# Substitutions in a nanobody directed at Naegleria acyl carrier protein

The binder, a 120-residue nanobody, covered a mostly helical surface near the C-terminus of an acyl carrier protein from Naegleria, where glutamines and charged side chains lay among hydrophobic residues. All structures and effects on binding were computed, and none was measured.

Target sequence: MLNRLARASRGIHHQISTPLIINQTRFYSNSPSYPKNVIEQKVIEILTKHDNIKTTPTGTSHLVKDLGLDSLDSAEIIHEVENEFVLEINDDVAFQLQSVPQIVEFVYKETHHH

Starting nanobody: EVQLVESGGGLVQPGGSLRLSCTTSTSLFDIDIMGWYRQAPGKQRELVASIWTSGITNYADSMKGRFTISRDNARNTVFLEMNNLTTEDTAVYYCNALLFPPGGPQGSYWGQGTQVTVSS

Folding the sequences together gives this model.
């Protein structure tokens, strides 16, 4: 029985979930809904630990132009973002994630289901 | 499913300008990324520019600041303003729409293209 309790004397909100909704909710509800600044710091940490970084990553860094990454490096970064935030990113979308702000924007949207 | 219709291509002399338009069948607010790609004969398709619903833009380095992408949400239309055109800009230009709704499938939709020819 899925329930969310409202304040005691004002009312109680009850919700009943089906098994399919529970499975889908468990998968995406277990993904943290971080604010953009936290997502940014996690992305910067991923970049900082990458072997082929040429300069210190910032919240405005472009993966190729600023950090000197090639296409293999960029694919590895996107894979690490998938793992960190429990996301799937298809190739057409991944191609558009060329900078820290773009990665942050994508992750923010995908982890905020409301 | 998103339908895209490009327009504004044509013949232009070197140094000239064109504005391409792409009208979508759905609200631009429902499309996460709109993009322009081009394909010259014998070459692979390449990104020209893209714009996110948030306003973030991408431009290919080869455009050298000559192109500007913009959007008109009220008319569900995205524009590519192309200035100082050269013969190397001759190609078919394609509009693209990317959608990545939370918890849903990611989609990629293409228009049929509009020809741009830069010639003396």
């Amino acid at each position: 029985m899925l329930n969310r309790l409202a304040r005691a004397s004002r009312g109680i909100h009850h919700q009943i979930s089906t098994p399919l909704i529970i499975n889908q909710t468990r998968f995406y509800s277990n993904s943290p809904s971080y604010p953009k600044n936290v997502i940014e710091q996690k992305v910067i940490e991923i970049l900082t630990k990458h072997d082929n970084i040429k300069t210190t990553p910032t919240g405005t860094s472009h993966l190729v132009k600023d950090l000197g990454l090639d296409s293999l490096d960029s694919a590895e970064i996107i894979h690490e973002v998938e793992n960190e935030f429990v996301l799937e990113i298809n190739d057409d979308v991944a191609f558009q994630l060329q900078s820290v702000p773009q990665i942050v924007e994508f992750v923010y949207k995908e982890t905020h289901h409301h | 499913e998103v339908q895209l219709v490009e327009s504004g291509g044509g013949l232009v002399q070197p140094g000239g300008s064109l504005r391409l338009s792409c009208t979508t069948s759905t609200s631009l607010f429902d499309i996460d990324i709109m993009g322009w790609y081009r394909q010259a004969p014998g070459k692979q398709r390449e990104l020209v520019a893209s714009i996110w619903t948030s306003g973030i833009t991408n431009y290919a380095d080869s455009m050298k600041g000559r192109f500007t992408i913009s959007r008109d949400n009220a008319r569900n239309t995205v524009f590519l303003e192309m200035n100082n055109l050269t013969t190397e800009d001759t190609a078919v230009y394609y509009c693209n729409a990317l959608l990545f709704p939370p918890g849903g499938p990611q989609g990629s939709y293409w228009g049929q293209g509009t020809q741009v020819t830069v010639s003396s």

Residues are numbered sequentially along each chain, not by an antibody scheme. Initially, CDR2 lay against target Q96, L97 and the helix carrying Q102, E105 and F106. CDR1 reached target Q96 and K109, CDR3 touched residues between E88 and H113, and the framework met K65, F95 and Q96. Each step made one substitution in the parent, the best design up to that point.

## Step 1: G to P at position 107

Replacing G with P at position 107 in CDR3 gave a better predicted binder. Neither residue made a steady contact with the target. Nearby, however, binder G103 gained a hydrogen bond between its backbone and that of target E110, and binder Q106 added a backbone hydrogen bond to target N90 and packing against F106. Binder F100 lost contact with target V93. Proline restricts the backbone and may have favored a loop shape suited to this surface. The substitution was carried forward.

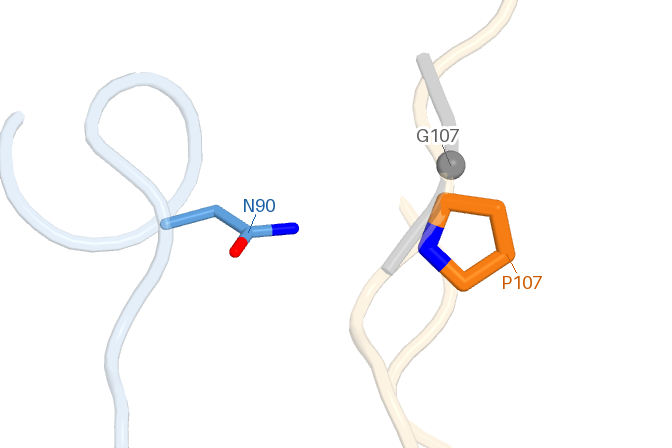
G to P at binder position 107 near target N90, with the old side chain in gray, the new one in orange and the target in blue. In every panel, a dashed line is a polar contact in that particular model; the text goes by what most predictions agree on, which may be fewer bonds.

## Step 2: I to L at position 56

Computed binding went up when I became L at position 56 in CDR2. Both side chains rested against target P101 and Q102, so the contacts did not explain the gain. Leucine branches farther from the backbone and may have fitted this patch more comfortably. This design became the parent.

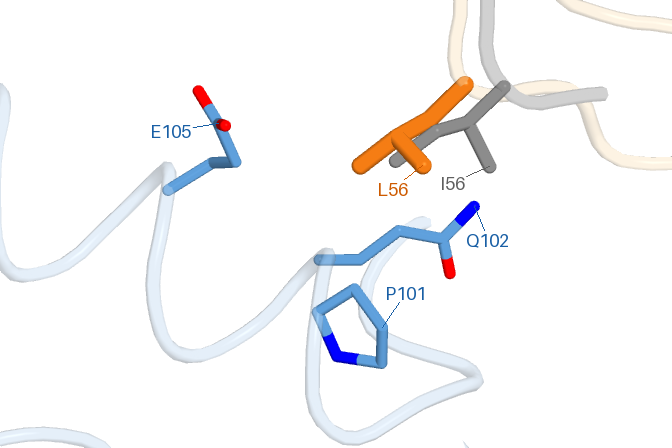
I to L at binder position 56, with target P101, Q102 and E105.

## Step 3: D to E at position 32

Changing D to E at position 32 in CDR1 lowered predicted affinity, and the parent was retained. Glutamate preserved the salt bridge to target K109 and also packed against it, while binder S108 gained a hydrogen bond to target D92. These additions did not account for the decline, although the longer, more flexible side chain may have been costlier to hold in place.

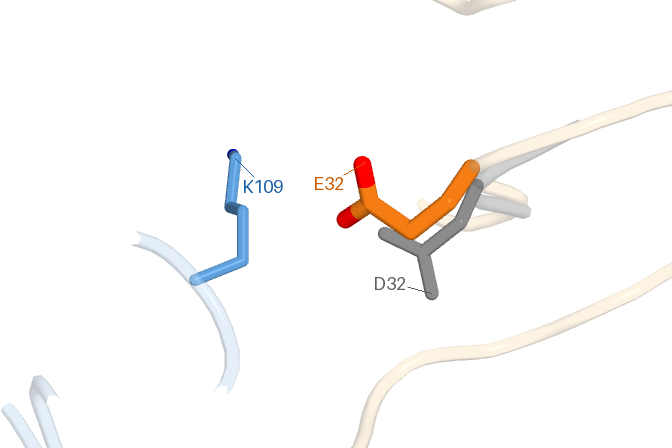
D to E at binder position 32, with target K109.

## Step 4: I to F at position 33

The substitution of I to F at position 33 in CDR1 was predicted to be highly damaging and was discarded. Like isoleucine, phenylalanine lay against target Q96, and binder Q106 gained a hydrogen bond to target E110. No lost contact explained the result. Several binder side chains converged on target Q96, possibly leaving too little room for a ring.

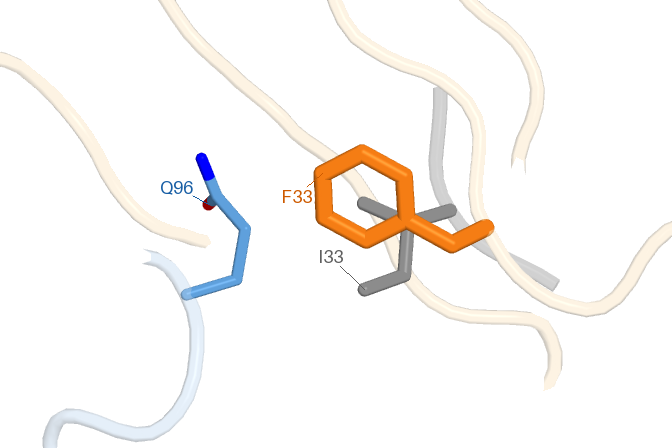
I to F at binder position 33, with target Q96.

## Step 5: N to D at position 58

With N changed to D at position 58 in CDR2, the design ranked far lower than the parent. Asparagine had hydrogen-bonded to the backbone and side chain of target Q96 and to Q102, while resting against Q98. Aspartate exchanged all of this for a hydrogen bond to target H62 and a salt bridge with K65. Its carboxylate cannot donate hydrogen bonds, which probably undid the original network. New contacts from binder Y37, L47 and S108 did not compensate.

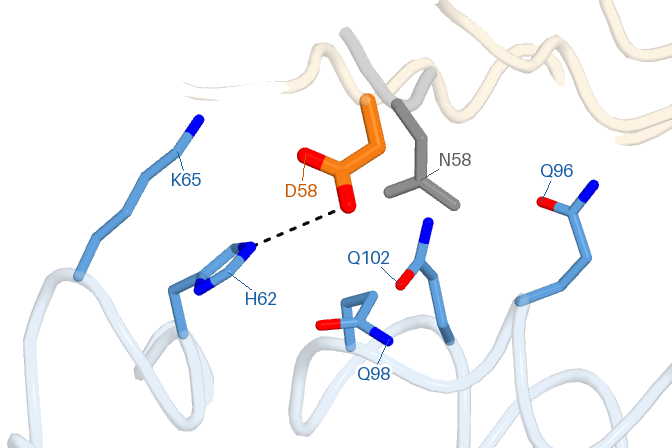
N to D at binder position 58, with target H62, K65, Q96, Q98 and Q102.

## Step 6: W to S at position 52

Predicted affinity was much lower after W was changed to S at position 52 in CDR2. Tryptophan had spread across target Q96, L97, Q102, E105 and F106, whereas serine offered only a hydrogen bond to E105. A small hydroxyl apparently could not replace the broad packing surface of the indole, and tryptophan stayed.

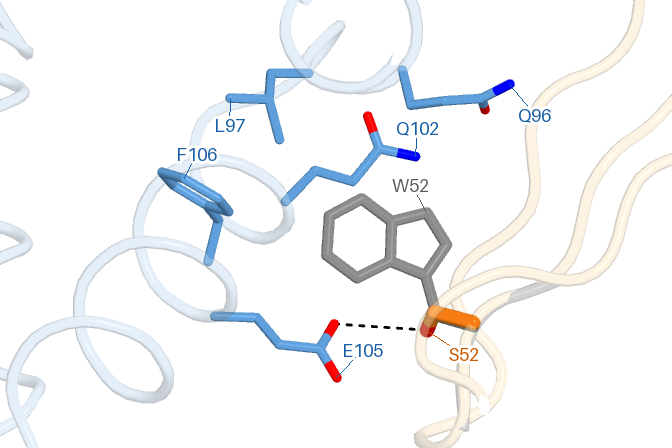
W to S at binder position 52, with target Q96, L97, Q102, E105 and F106.

## Step 7: F to E at position 100

Exchanging F for E at position 100 in CDR3 produced a far poorer predicted binder. Phenylalanine had packed against target F106 and K109. Glutamate touched target V93 and F106 and hydrogen-bonded to N90 and, through its backbone, to K109, but it brought a negative charge close to E110. The nanobody shifted on the surface, and binder P102 lost contact with target H113. Charge repulsion and loss of the ring probably both contributed.

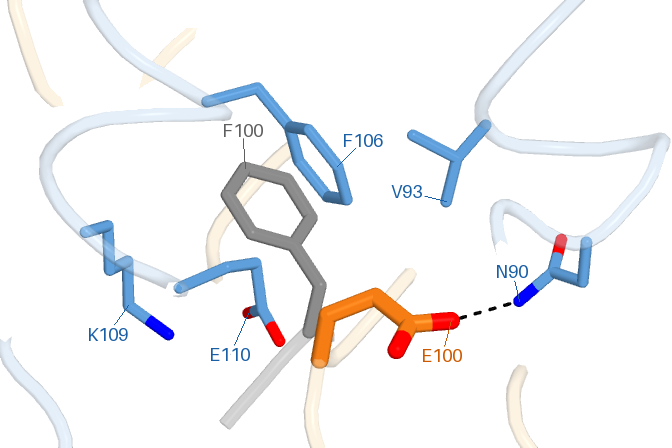
F to E at binder position 100, with target N90, V93, F106, K109 and E110.

## Step 8: D to T at position 32

Computed binding went down with D to T at position 32. Threonine still touched target K109 but, being neutral, could not keep the salt bridge. That loss was the likely cause, and the parent was unchanged.

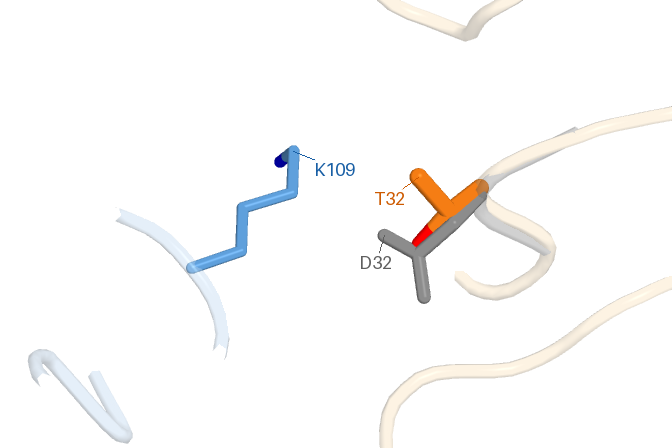
D to T at binder position 32 beside target K109, with the old binder overlaid on the new pose.

## Step 9: N to E at position 58

Substituting E for N at position 58 sharply reduced predicted affinity. Glutamate kept a hydrogen bond to target Q102 and packing against Q98, and it added a hydrogen bond to H62 and a salt bridge with K65. The bonds to target Q96 disappeared, as they had with aspartate. This shared loss suggested that the amide's pairing with target Q96 mattered more than an extra salt bridge.

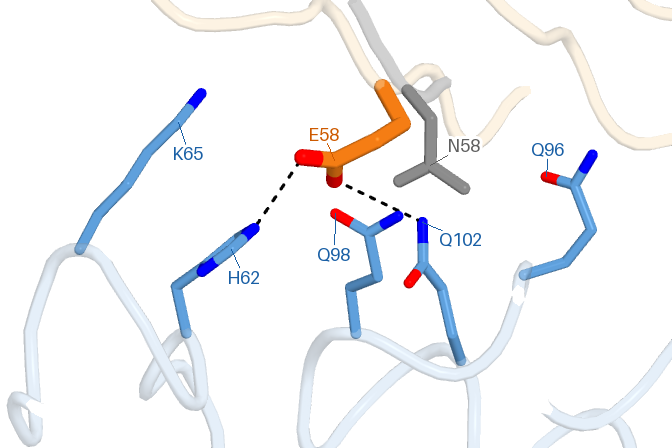
N to E at binder position 58, with target H62, K65, Q96, Q98 and Q102.

## Step 10: Y to Q at position 59

The change from Y to Q at position 59 in CDR2 was predicted to be tolerated, without a clear gain, and was not kept. Tyrosine had no stable target contact, and glutamine only grazed target K65, consistent with a peripheral position. Elsewhere, binder S108 gained a hydrogen bond to target D92, while binder W52 lost contact with target F106.

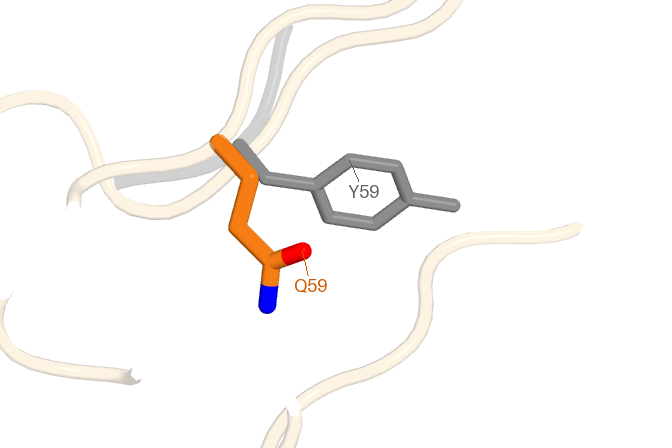
Y to Q at binder position 59, with no target residue close enough to be drawn.

## Step 11: D to L at position 32

The design with L in place of D at position 32 ranked far lower. The salt bridge to target K109 vanished, leucine found no lasting partner, and binder P102 came away from target H113. Unlike glutamate and threonine, leucine lost touch with the lysine, which may explain its larger penalty.

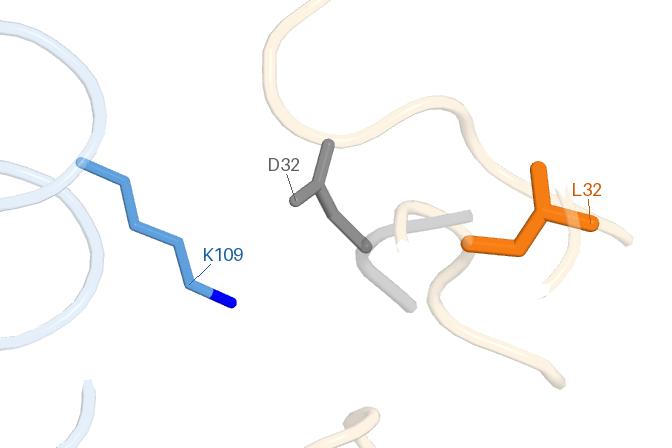
D to L at binder position 32, with target K109.

## Step 12: Y to F at position 59

Predicted affinity was essentially unchanged by Y to F at position 59, so the parent stood. Phenylalanine merely brushed target K65. The tyrosine hydroxyl had no steady partner on the target and appeared dispensable.

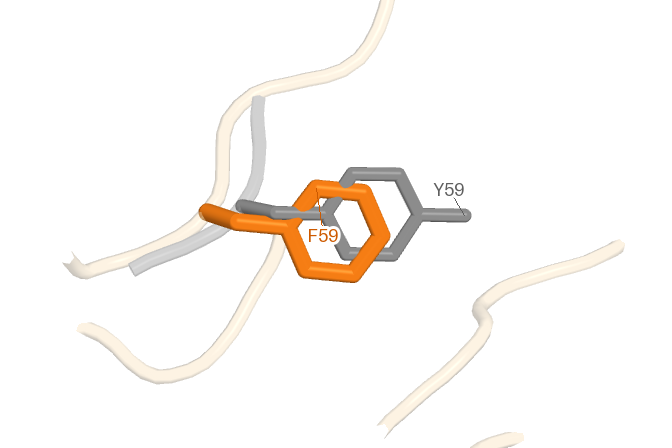
Y to F at binder position 59, with no target residue near enough to show.

## Step 13: P to V at position 101

Changing P to V at position 101 in CDR3 left computed binding about level. Proline had made only glancing contact with target E110, whereas valine formed a backbone hydrogen bond to it. Valine has the backbone NH that proline lacks, but greater loop flexibility may have offset the new bond. Proline was retained.

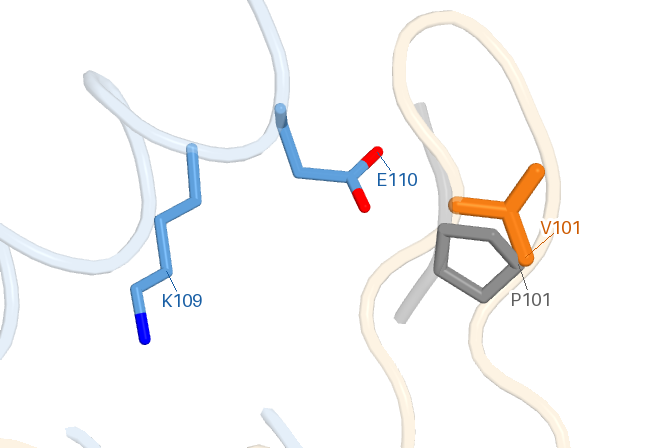
P to V at binder position 101, with target K109 and E110.

## Step 14: I to Q at position 33

A much poorer predicted binder resulted from I to Q at position 33. Glutamine maintained the packing against target Q96 and added a hydrogen bond to it, so the contacts alone did not explain the loss. Together with the phenylalanine result, this suggested a preference for a compact aliphatic side chain.

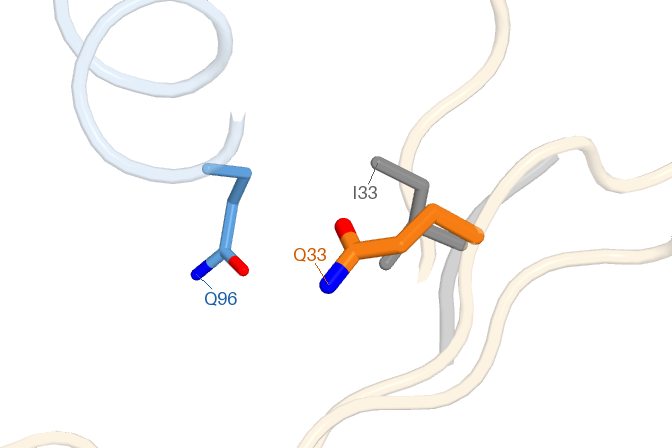
I to Q at binder position 33, with target Q96.

## Step 15: G to R at position 104

Replacing G with R at position 104 in CDR3 was predicted to be advantageous, and this design became the parent. Neither residue contacted the target consistently, but binder D32 gained packing against target K109, as did binder P102 against target E110. The benefit may have been indirect, through a less flexible loop or long-range attraction to acidic target residues.

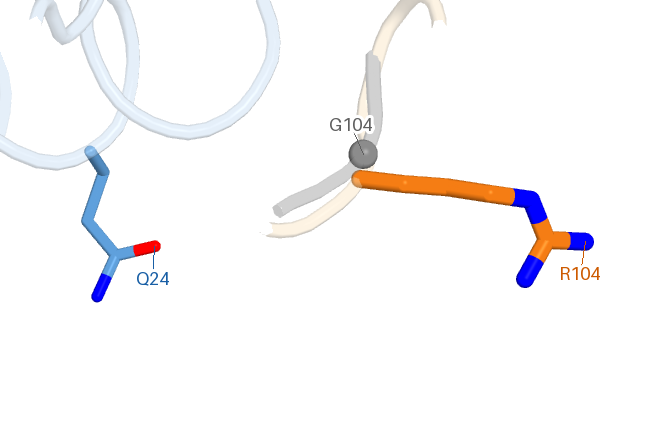
G to R at binder position 104, with target Q24.

## Step 16: P to G at position 101

With P changed to G at position 101, the design ranked alongside the new parent and did not replace it. Proline had lightly touched target K109 and E110. Glycine formed a backbone hydrogen bond to target E110, and binder Q106 also bonded to that residue. However, binder D32 and P102 lost packing against target K109, and binder F100 lost it against target V93. Gains and losses may have cancelled.

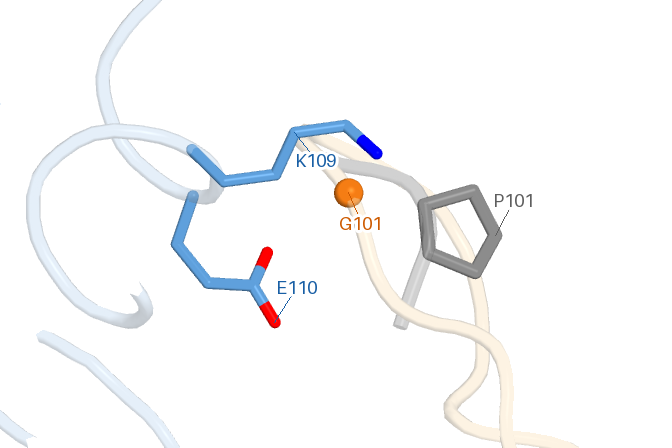
P to G at binder position 101, with target K109 and E110.

## Step 17: P to L at position 102

Predicted affinity fell when P became L at position 102 in CDR3. Proline had rested against target K109, E110 and H113, whereas leucine lay against V93 and F106 and made a backbone hydrogen bond to E110. The nanobody moved, losing the packing of binder D32 on target K109, the salt bridge from binder D61 to target K65, and the hydrogen bond from binder Q106 to the backbone of target E88. Proline probably helped maintain the parent's orientation, and it was kept.

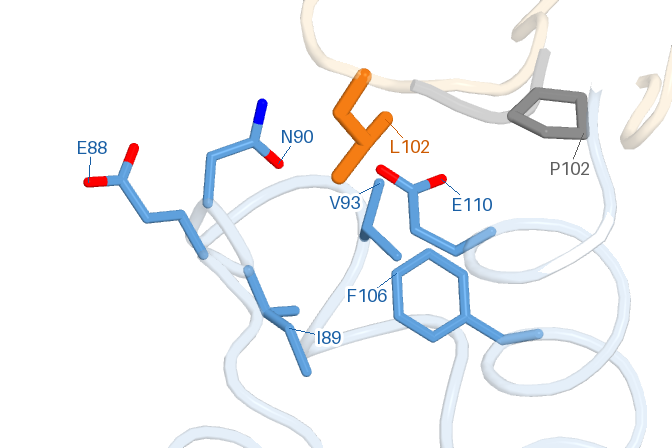
P to L at binder position 102 with target E88, I89, N90, V93, F106 and E110, the old binder overlaid on the new pose.

## The resulting design

The best design combined G to P at position 107, I to L at position 56 and G to R at position 104. It ranked far higher than the starting nanobody, and its interface was predicted with confidence.

Final sequence: EVQLVESGGGLVQPGGSLRLSCTTSTSLFDIDIMGWYRQAPGKQRELVASIWTSGLTNYADSMKGRFTISRDNARNTVFLEMNNLTTEDTAVYYCNALLFPPGRPQPSYWGQGTQVTVSS

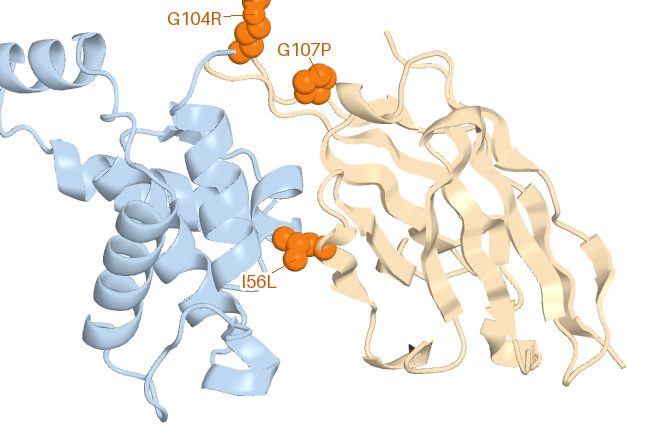
The final complex, with the target in pale blue, the binder in pale orange and the side chains that differ from the start as orange spheres.

## What the predictions favored

The predictions favored preserving the binder residues around target Q96: a broad aromatic at position 52, a compact aliphatic at 33 and a neutral, hydrogen-bonding amide at 58. Around target K109, they favored a short acidic side chain at binder position 32, phenylalanine at 100 and proline at 102. Gains came from leucine at 56 and from replacing CDR3 glycines that lacked steady target contacts, with arginine at 104 and proline at 107. Positions 59 and 101 tolerated the alternatives tried.

The predictions argued against acidic residues at binder positions 58 and 100, a small residue at 52, an aromatic or polar one at 33, a longer or uncharged one at 32, and leucine at 102. At these positions, a new hydrogen bond or salt bridge did not make up for losing the original side chain.